# Designing a minibinder against hydrogenase accessory protein HupE

This site on HupE, from Gammaproteobacteria, asks a binder to satisfy several kinds of chemistry at once. A strand edge offers backbone hydrogen bonds, the aliphatic side chains around it need cover from water, and a neighboring helix sets acidic and basic groups close together.

Target sequence: MSTGLSQIGVRVVDAKTGNVPLLLTEIRHAVERLLDSGETHVIDLLALPLAPGEDKRIEQALGRGEASARVDALGPSEFQETAFAGVWLVTHFNAAGEIVGRFVEIAPVPEILQAPEADIRDGLRRLADALSGVNDAQ

Starting binder, 93 residues: GMTWKEEILERLEELADLILRLKSEGGVSVEIWVFFGEDDSVVFYIYLYDKDGDSESEKLPVPPDVDADDIVKRLREAILELFEKLRAKKARR

Folding the sequences together gives this model.
Amino acid sequence: MSTGLSQIGVRVVDAKTGNVPLLLTEIRHAVERLLDSGETHVIDLLALPLAPGEDKRIEQALGRGEASARVDALGPSEFQETAFAGVWLVTHFNAAGEIVGRFVEIAPVPEILQAPEADIRDGLRRLADALSGVNDAQ
Amino acid sequence: GMTWKEEILERLEELADLILRLKSEGGVSVEIWVFFGEDDSVVFYIYLYDKDGDSESEKLPVPPDVDADDIVKRLREAILELFEKLRAKKARR
Repeated sequence: MSTGLSQIGVRVVDAKTGNVPLLLTEIRHAVERLLDSGETHVIDLLALPLAPGEDKRIEQALGRGEASARVDALGPSEFQETAFAGVWLVTHFNAAGEIVGRFVEIAPVPEILQAPEADIRDGLRRLADALSGVNDAQ
Repeated sequence: GMTWKEEILERLEELADLILRLKSEGGVSVEIWVFFGEDDSVVFYIYLYDKDGDSESEKLPVPPDVDADDIVKRLREAILELFEKLRAKKARR
């Protein structure tokens, strides 16, 4: 008789099972690539056709780590490390407090939290200007 | 007749000889996750790993217009490529 698919390590997931297994499998693969080559990855959770309650199940499956960050702009952005190192839950809000973006980001640190070199150089220029202004005011 | 999903699943059994040979002769286990979409699309996630904990993986999305023979061919090629990647990775350590 033929060997069943499960006996040779093939696991079949129907779309009716929902999105949690697919999401976790995608995250597992992305973490593998992060370790192998440093490649980062972003999964758009709002692009997924989530059934009622799946967003909570996703949060529960990912858990919480120790690190978090918040960036305040026209609307806040929140970054929460999950229980898995290198896996971050990222939420963007508009000025009215509504969620306008939600992502899982696979990276050592979310990219938006890192200052680009160009911005650092601009900051240095502004520091120099600020020092000149204080000195001239005397 | 056989549905598209049933045809794909029947054809996946053709991978058995390769998978079993990689385990017995190559010391490598194969794990494949199959996600069927509602539009006759399918995504495969392929993991190869050994007893030392080293692994390699690949995501293989397949659009609806690819027949089952081509899917199995793509899976076989991906598995063999991952095997070579895993061997190369272990040789560097």

All structures and outcomes here are computed, and none has been checked by experiment. Each candidate is made from the best design so far, called the reference, and compared with it. Replacements are always in the binder.

## 1. F35A, V43P, Y47H

Binder F35, on the first strand, rests against target V13, P21, L22 and T25. On the second, V43 has no steady partner, while Y47 touches target R28 and hydrogen-bonds to the H29 backbone. The calculation strongly disfavors this candidate and yields no reliable pose. Lost aromatic surface may contribute, but the replacements cannot be separated.

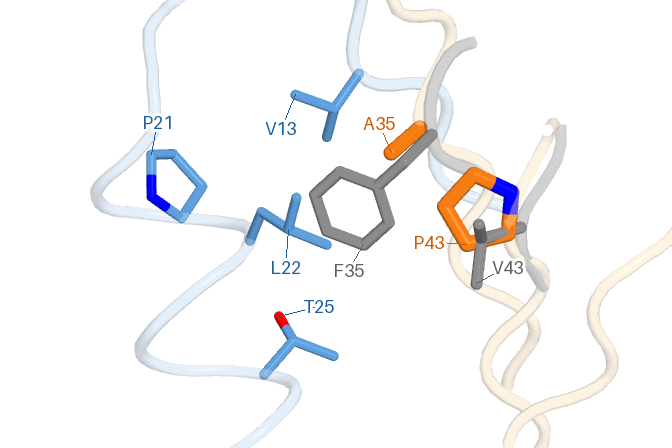
F35A and V43P overlaid on the reference pose near target V13, P21, L22 and T25, with old side chains gray, new ones orange and target residues blue. Only one of the repeated predictions is pictured each time, with dashes for its possible hydrogen bonds; a bond that most other predictions lack is treated as absent in the text.

## 2. I19F, F35L, F36P

In the first helix, I19 touches target I8; F35 covers the patch around target L22, and loop residue F36 meets target V12. This set is strongly disfavored, with no dependable placement. Proline removes a backbone NH just beyond the binder's first strand, which could disturb its pairing with the target.

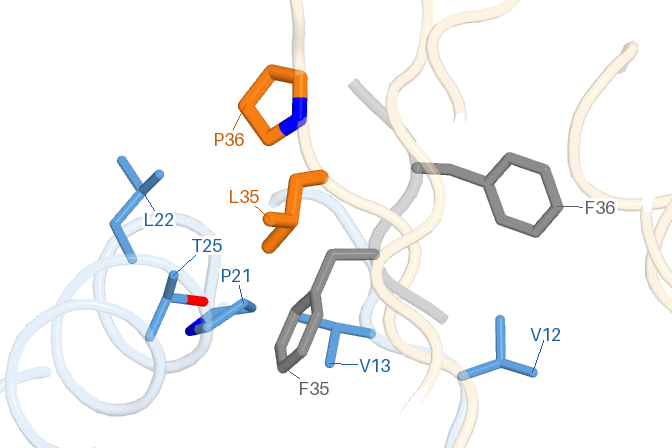
F35L and F36P beside target V12, V13, P21, L22 and T25.

## 3. F35Y, Y47H, S57T

F35 gains a hydroxyl at its largely nonpolar contact, while Y47 and third-strand S57, both hydrogen-bonded to target H29, also change. The candidate is heavily disfavored and cannot be placed confidently. Burying the hydroxyl may be costly, as may altering both partners of that histidine.

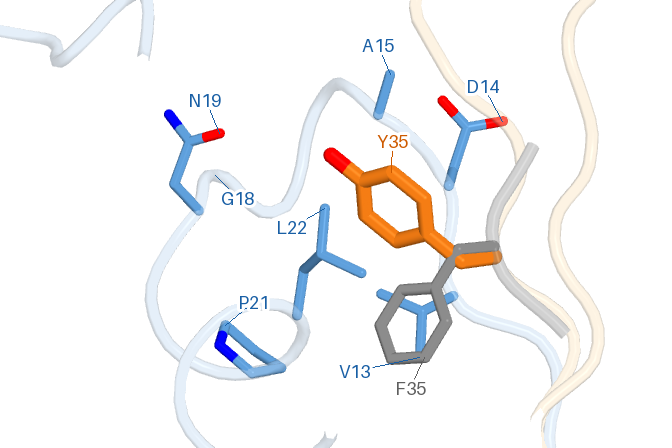
F35Y overlaid on the reference pose, near target V13, G18, P21 and L22.

## 4. I19V, V30H, F35Y

The same tyrosine now accompanies a shortening of I19, which touches target I8, and a histidine at first-strand V30, which grazes target I8 and G9. Again the calculation strongly disfavors the result, leaving the pose uncertain. The repeat casts suspicion on F35Y, though poorer nonpolar cover of target I8 is also plausible.

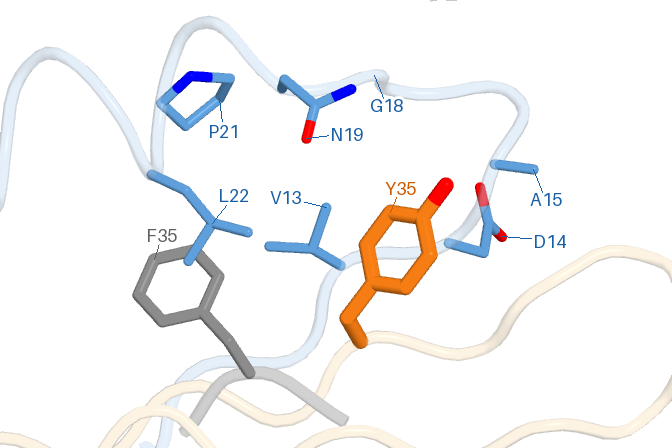
F35Y among target V13, A15, G18, P21 and L22.

## 5. W33L, F35A, L86V

First-strand W33 lies against target R11 and V13, beside the patch under F35. L86, in the second helix, has no lasting target contact. The combination is disfavored by a wide margin, and no trustworthy complex emerges. Shrinking both aromatics together may remove too much surface, even if either change could be tolerated separately.

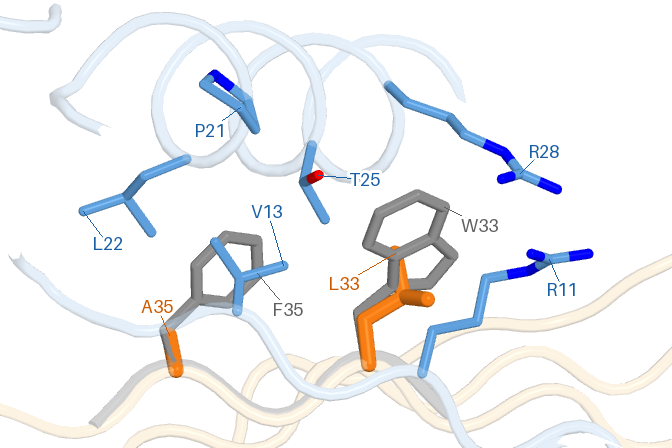
W33L and F35A overlaid on the reference pose, facing target R11, V13, L22 and T25.

## 6. I19E, V34I, S55L

I19 contacts target I8, the V34 backbone pairs with target R11 and V13, and third-strand S55 hydrogen-bonds to target E32. The calculation strongly disfavors these replacements without settling on a pose. A carboxylate against isoleucine is one likely cost, and the lost serine hydroxyl another.

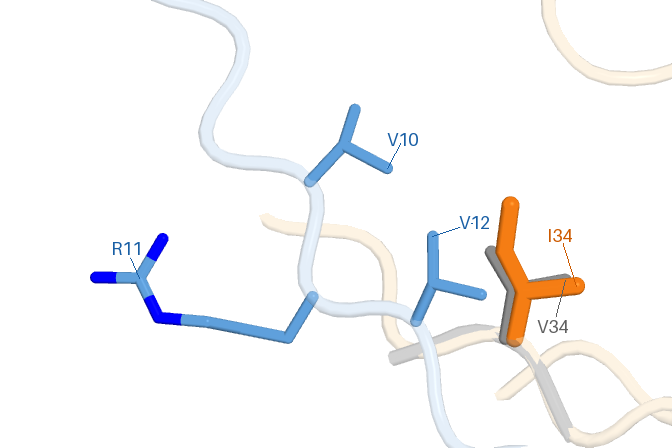
V34I alongside target V10, R11 and V12.

## 7. I19L, E31N, V34Y

I19 changes shape next to target I8, first-strand E31 gives up the charge that pairs with target R28, and strand-pairing V34 becomes aromatic. This candidate is sharply disfavored, its placement unresolved. The missing salt bridge or altered packing could be responsible, but no contacts are available to decide.

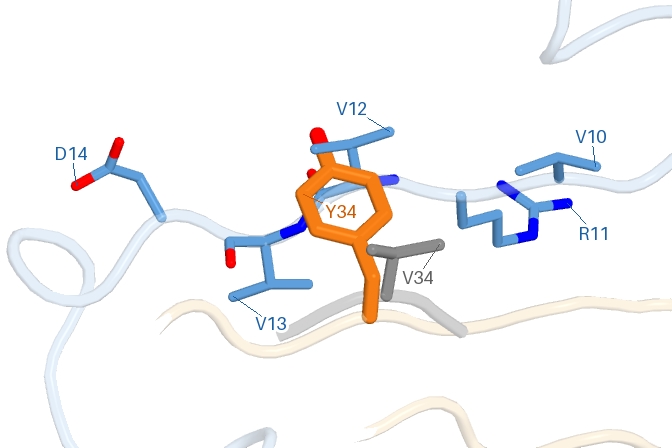
V34Y overlaid on the reference pose, along target V10 through D14.

## 8. Y45R, S55K, E58P

Second-strand Y45 spans target L22, T25, E26 and H29, hydrogen-bonding to E26. Binder S55 bonds to target E32, and E58 skims target H29. Strongly disfavored by the calculation, the candidate has no credible pose. Arginine may substitute poorly for the ring, and proline may distort the third strand.

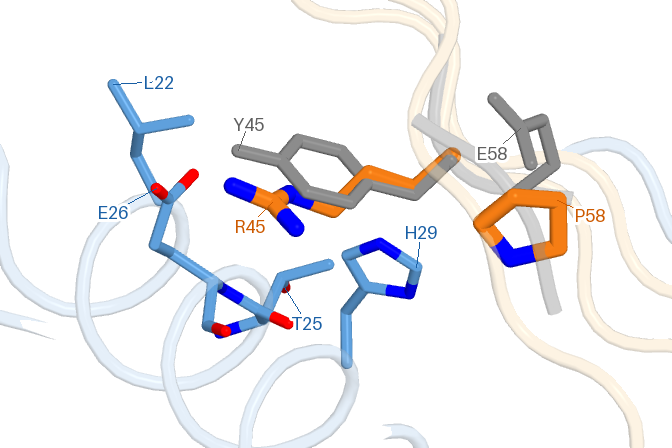
Y45R and E58P overlaid on the reference pose, with target L22, T25, E26 and H29.

## 9. E14N, D54N, K59R

Neither first-helix E14 nor third-strand D54 contacts the target steadily, whereas K59, farther along that strand, forms a salt bridge with target E26. The calculation favors this candidate, and it becomes the reference.

R59 keeps the bridge and also reaches target L48; N54 brushes target D36, and N14 stays uninvolved. The pose shifts, bringing W33 to target L22 and moving F35 from target P21 to G18 and P49. Binder E31 loses target R28, and V34 no longer leans on target V12. Arginine's ability to pair charges while packing may explain the gain, although removing two acids could also help.

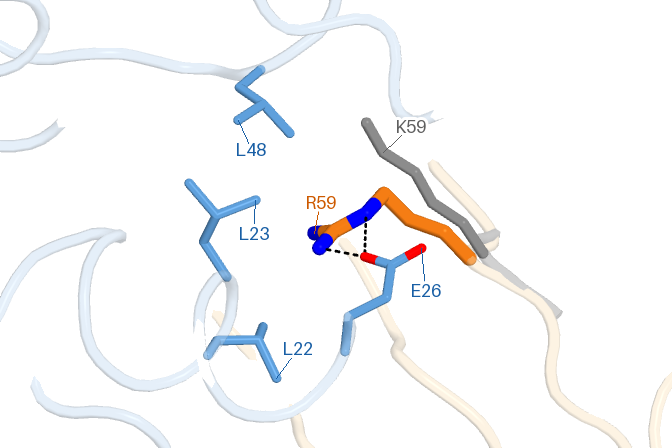
K59R with target L22, L23, E26 and L48, the old binder overlaid on the new pose.

## 10. E56D, P61Y, V62F

On the third strand, E56 sits near the similarly charged target E39, while P61 and V62 lack steady partners. The calculation is essentially indifferent, so the reference stands. Y61 reaches target P49, but D56 retains the repulsion, F62 finds no partner, and binder R93 loses its bridge to target D36. Gains and losses may cancel.

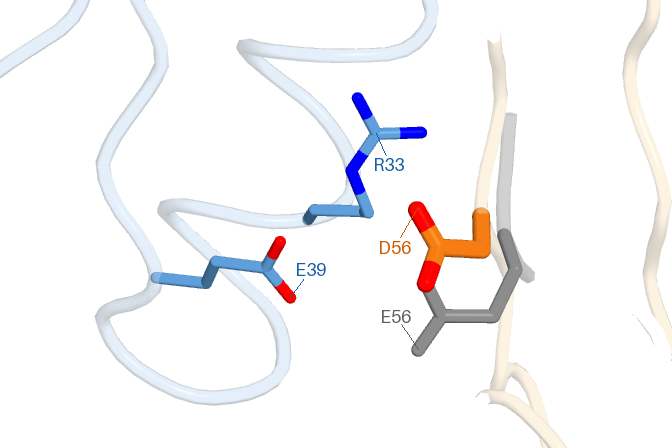
E56D near target R33 and E39.

## 11. A16S, S41E, Y45R

First-helix A16 touches target I8, and loop residue S41 grazes target P49. Y45 now lies on target L22, E26 and H29, hydrogen-bonding to the histidine. The set is strongly disfavored and gives no reliable complex. A second setback involving Y45R suggests that the ring matters, though the other replacements also bring polarity to nonpolar surfaces.

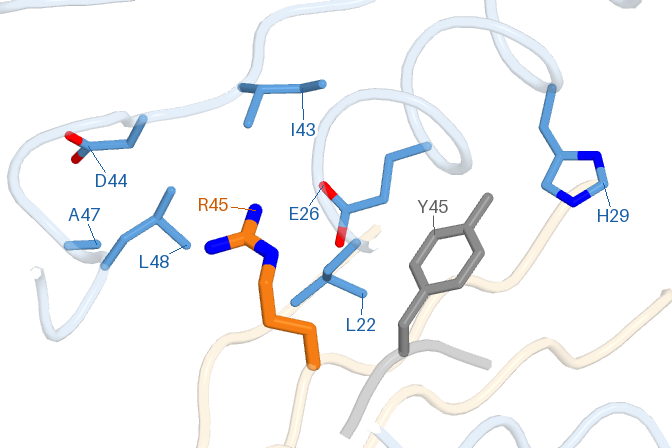
Y45R among target L22, E26, H29, I43 and L48.

## 12. E31L, V34P, S55N

In this reference, E31 pairs with target R11 and S55 bonds to target R33, while V34 keeps its backbone bonds to target R11 and V13. The calculation heavily disfavors the candidate, and its position is undetermined. Proline cannot donate a backbone hydrogen bond, making broken strand pairing a likely cause.

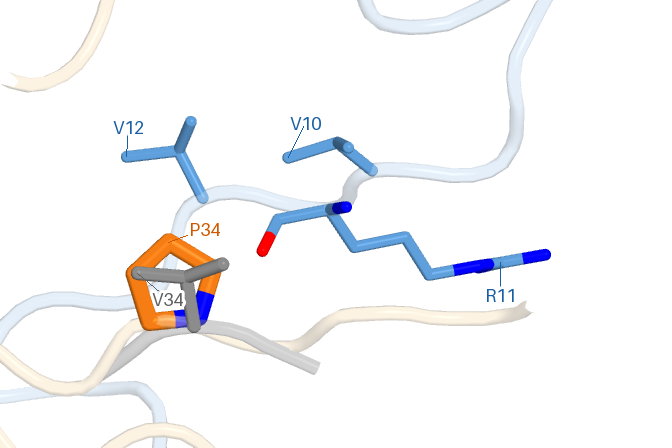
V34P opposite target V10, R11 and V12.

## 13. V43P, S57D, P61Y

V43 now touches target P49, S57 hydrogen-bonds to target R33, and P61 has no regular contact. This combination is favored by the calculation, and all three replacements carry forward.

P43 meets target L22, and D57 forms a salt bridge with target R33 despite the nearby acid E26. Y61 covers target L48 and P49 and hydrogen-bonds to N19. Binder F35 gains target P21 and L22, and F36 adds a backbone bond to target V13; however, L9 loses target V12, and W33 loses target V13 and L22. The new bridge and broader tyrosine contact probably outweigh these losses. V43P and P61Y both appear in earlier discarded candidates, a reminder that a group's outcome does not judge each member.

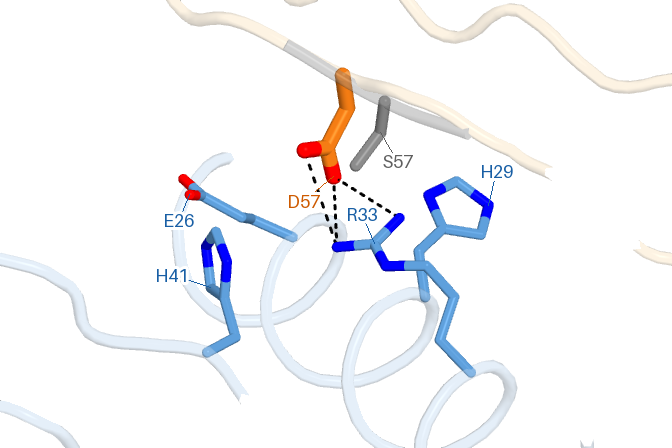
S57D with target E26, H29, R33 and H41.

## 14. F35A, F36V, Y47H

F35 covers target V13, P21 and L22. F36 touches target V12 and pairs with the V13 and A15 backbone, while Y47 rests on target H29. The result is neither favored nor disfavored, and the reference is kept.

A35 contacts target G18 and L22, V36 makes only glancing contacts, and H47 still meets target H29. Binder L9 regains target V12, and W33 regains target V13 and L22, perhaps compensating. F35A and Y47H also appear in candidate 1, so their cost seems to depend on the surrounding interface.

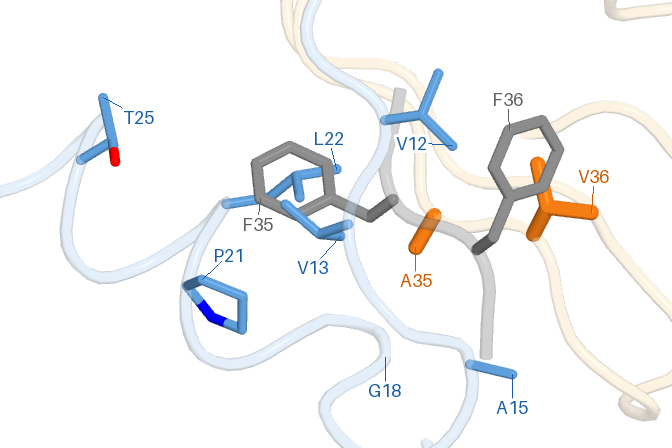
F35A and F36V near target V12, V13, G18, P21 and L22.

## 15. V34F, F36L, Y45E

V34 and F36 make backbone bonds along the target strand, and Y45 spans target L22, T25, E26 and H29, bonding to the last. The calculation disfavors this candidate. F34 and L36 preserve the pairing, but E45 loses target L22, T25 and the H29 hydrogen bond while placing negative charge beside E26. That makes Y45E the likeliest liability.

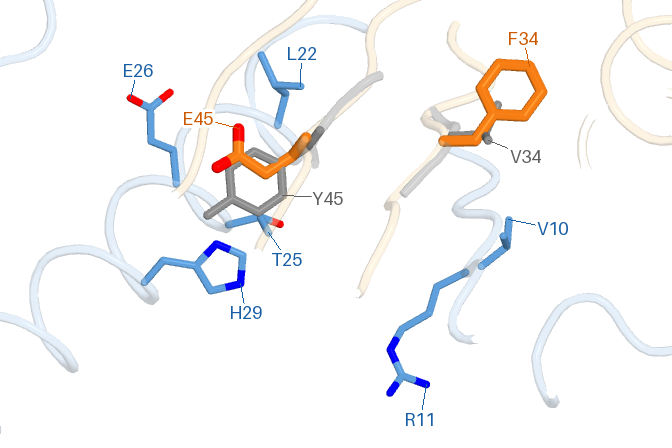
Y45E and V34F with target V10, R11, L22, T25, E26 and H29.

## 16. E38D, Y47S, S55M

Loop residue E38 lightly contacts target A15 and K16, Y47 leans on target H29, and S55 bonds to target R33. These replacements are strongly disfavored. D38 remains peripheral, S47 loses steady contact, and M55 touches target H29 instead of bonding to R33. Methionine apparently cannot make up for the missing ring and hydrogen bond.

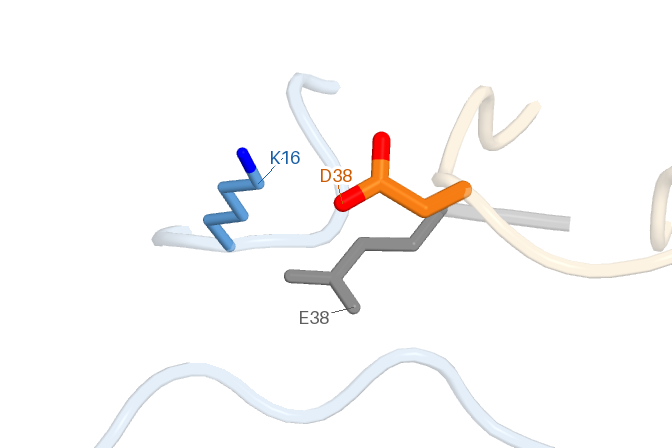
E38D near target K16, the old binder overlaid on the new pose.

## 17. E13L, E31D, Y47E

First-helix E13 lies against target L5, E31 pairs with target R11, and Y47 contacts target H29. The calculation disfavors the set by a large margin. Local contacts do not explain this: L13 touches target G4 and L5, D31 keeps the bridge, and E47 hydrogen-bonds to target H29. The cost may lie in a shift of pose, in which F35 loses target P21 and F36 its backbone bond to target V13.

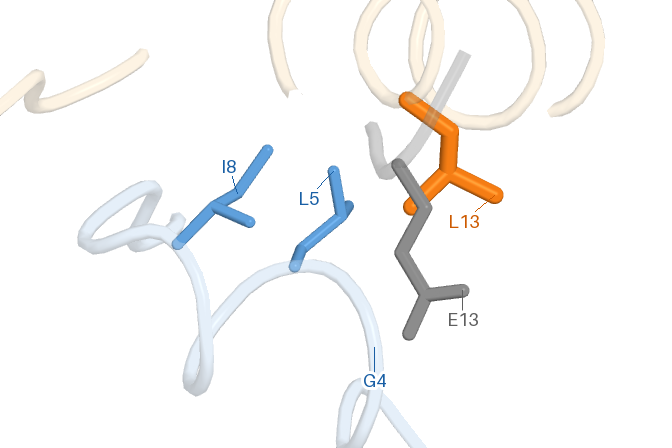
E13L beside target G4, L5 and I8.

## 18. I32A, W33H, D57Y

First-strand I32 pairs with the backbone of target G9 and R11 and touches V10. W33 meets target R11 and T25, and D57 bridges to target R33. This candidate is strongly disfavored.

A32 keeps the pairing but loses target V10, and H33 retains only target R11. Y57 spreads across target E26, H29, A30, R33 and H41, trading the salt bridge for a hydrogen bond. Binder E31 also loses its bridge, and S55 its original bond. The added surface probably cannot repay thinner strand packing and lost charge pairs.

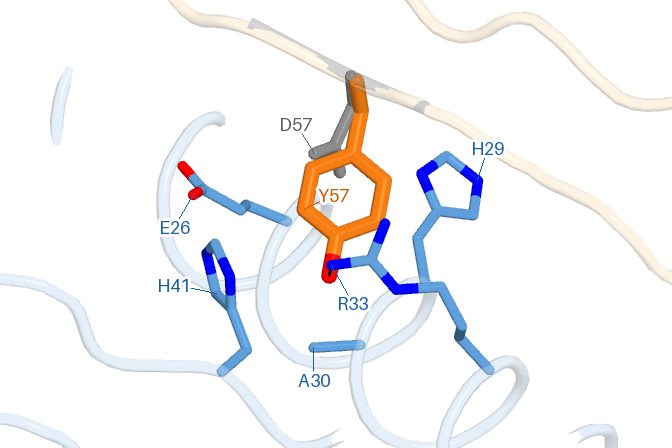
D57Y against target E26, H29, A30, R33 and H41.

## 19. D17P, W33L, G37M

First-helix D17 has no steady partner, W33 contacts target R11 and T25, and loop residue G37 just reaches target A15. The calculation favors the candidate, making it the reference.

L33 lies against target R11 and V13, M37 meets target G18, and P17 remains outside the interface. Binder L9 recovers target V12, while E31 loses its bridge and F36 its backbone bond to target A15. Improved nonpolar fit is a plausible reason, though contacts say nothing about the proline's role.

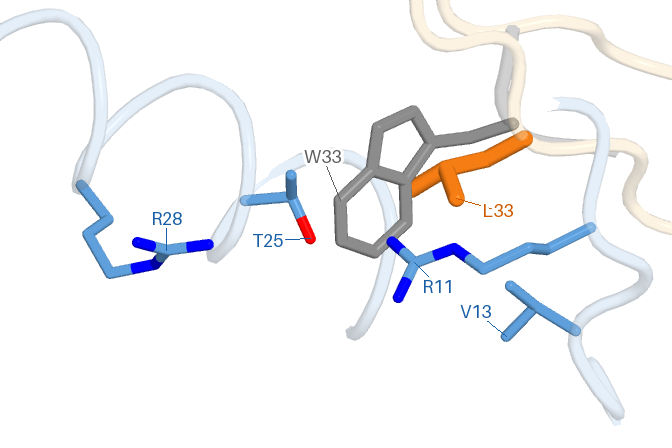
W33L with target R11, V13, T25 and R28.

## The resulting design

Candidate 19 is the best overall, strongly favored over the start and with a confidently predicted interface. It carries E14N, D17P, W33L, G37M, V43P, D54N, S57D, K59R and P61Y.

Final sequence: GMTWKEEILERLENLAPLILRLKSEGGVSVEILVFFMEDDSVPFYIYLYDKDGNSEDERLYVPPDVDADDIVKRLREAILELFEKLRAKKARR

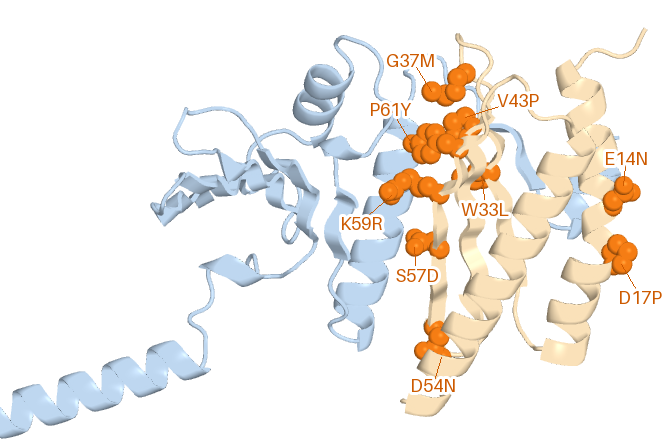
The final complex, with the target pale blue, the binder pale orange and side chains that differ from the start as orange spheres.

## What this target wants

The predictions favor a binder strand whose backbone, at I32 and V34, pairs with target G9, R11 and V13. Nonpolar side chains surround it: binder L9, A16 and I19 cover target L5, I8 and V12, while positions 32 to 37 follow the target strand toward P21 and L22. Leucine serves at 33, and phenylalanine is retained at 35, although alanine is tolerated there in one combination.

Against the target helix, the predictions favor rings at binder 45 and 47, serine at 55 and aspartate at 57 facing target R33, and arginine at 59 facing target E26. Tyrosine at 61 extends the interface to target N19, L48 and P49.

The changes to avoid are proline at binder 34 or 36, charged replacements for the rings at 45 and 47, polar groups against target I8, and shrinking several first-strand side chains together. Every replacement is tested in combination, so these preferences for individual positions remain inferences.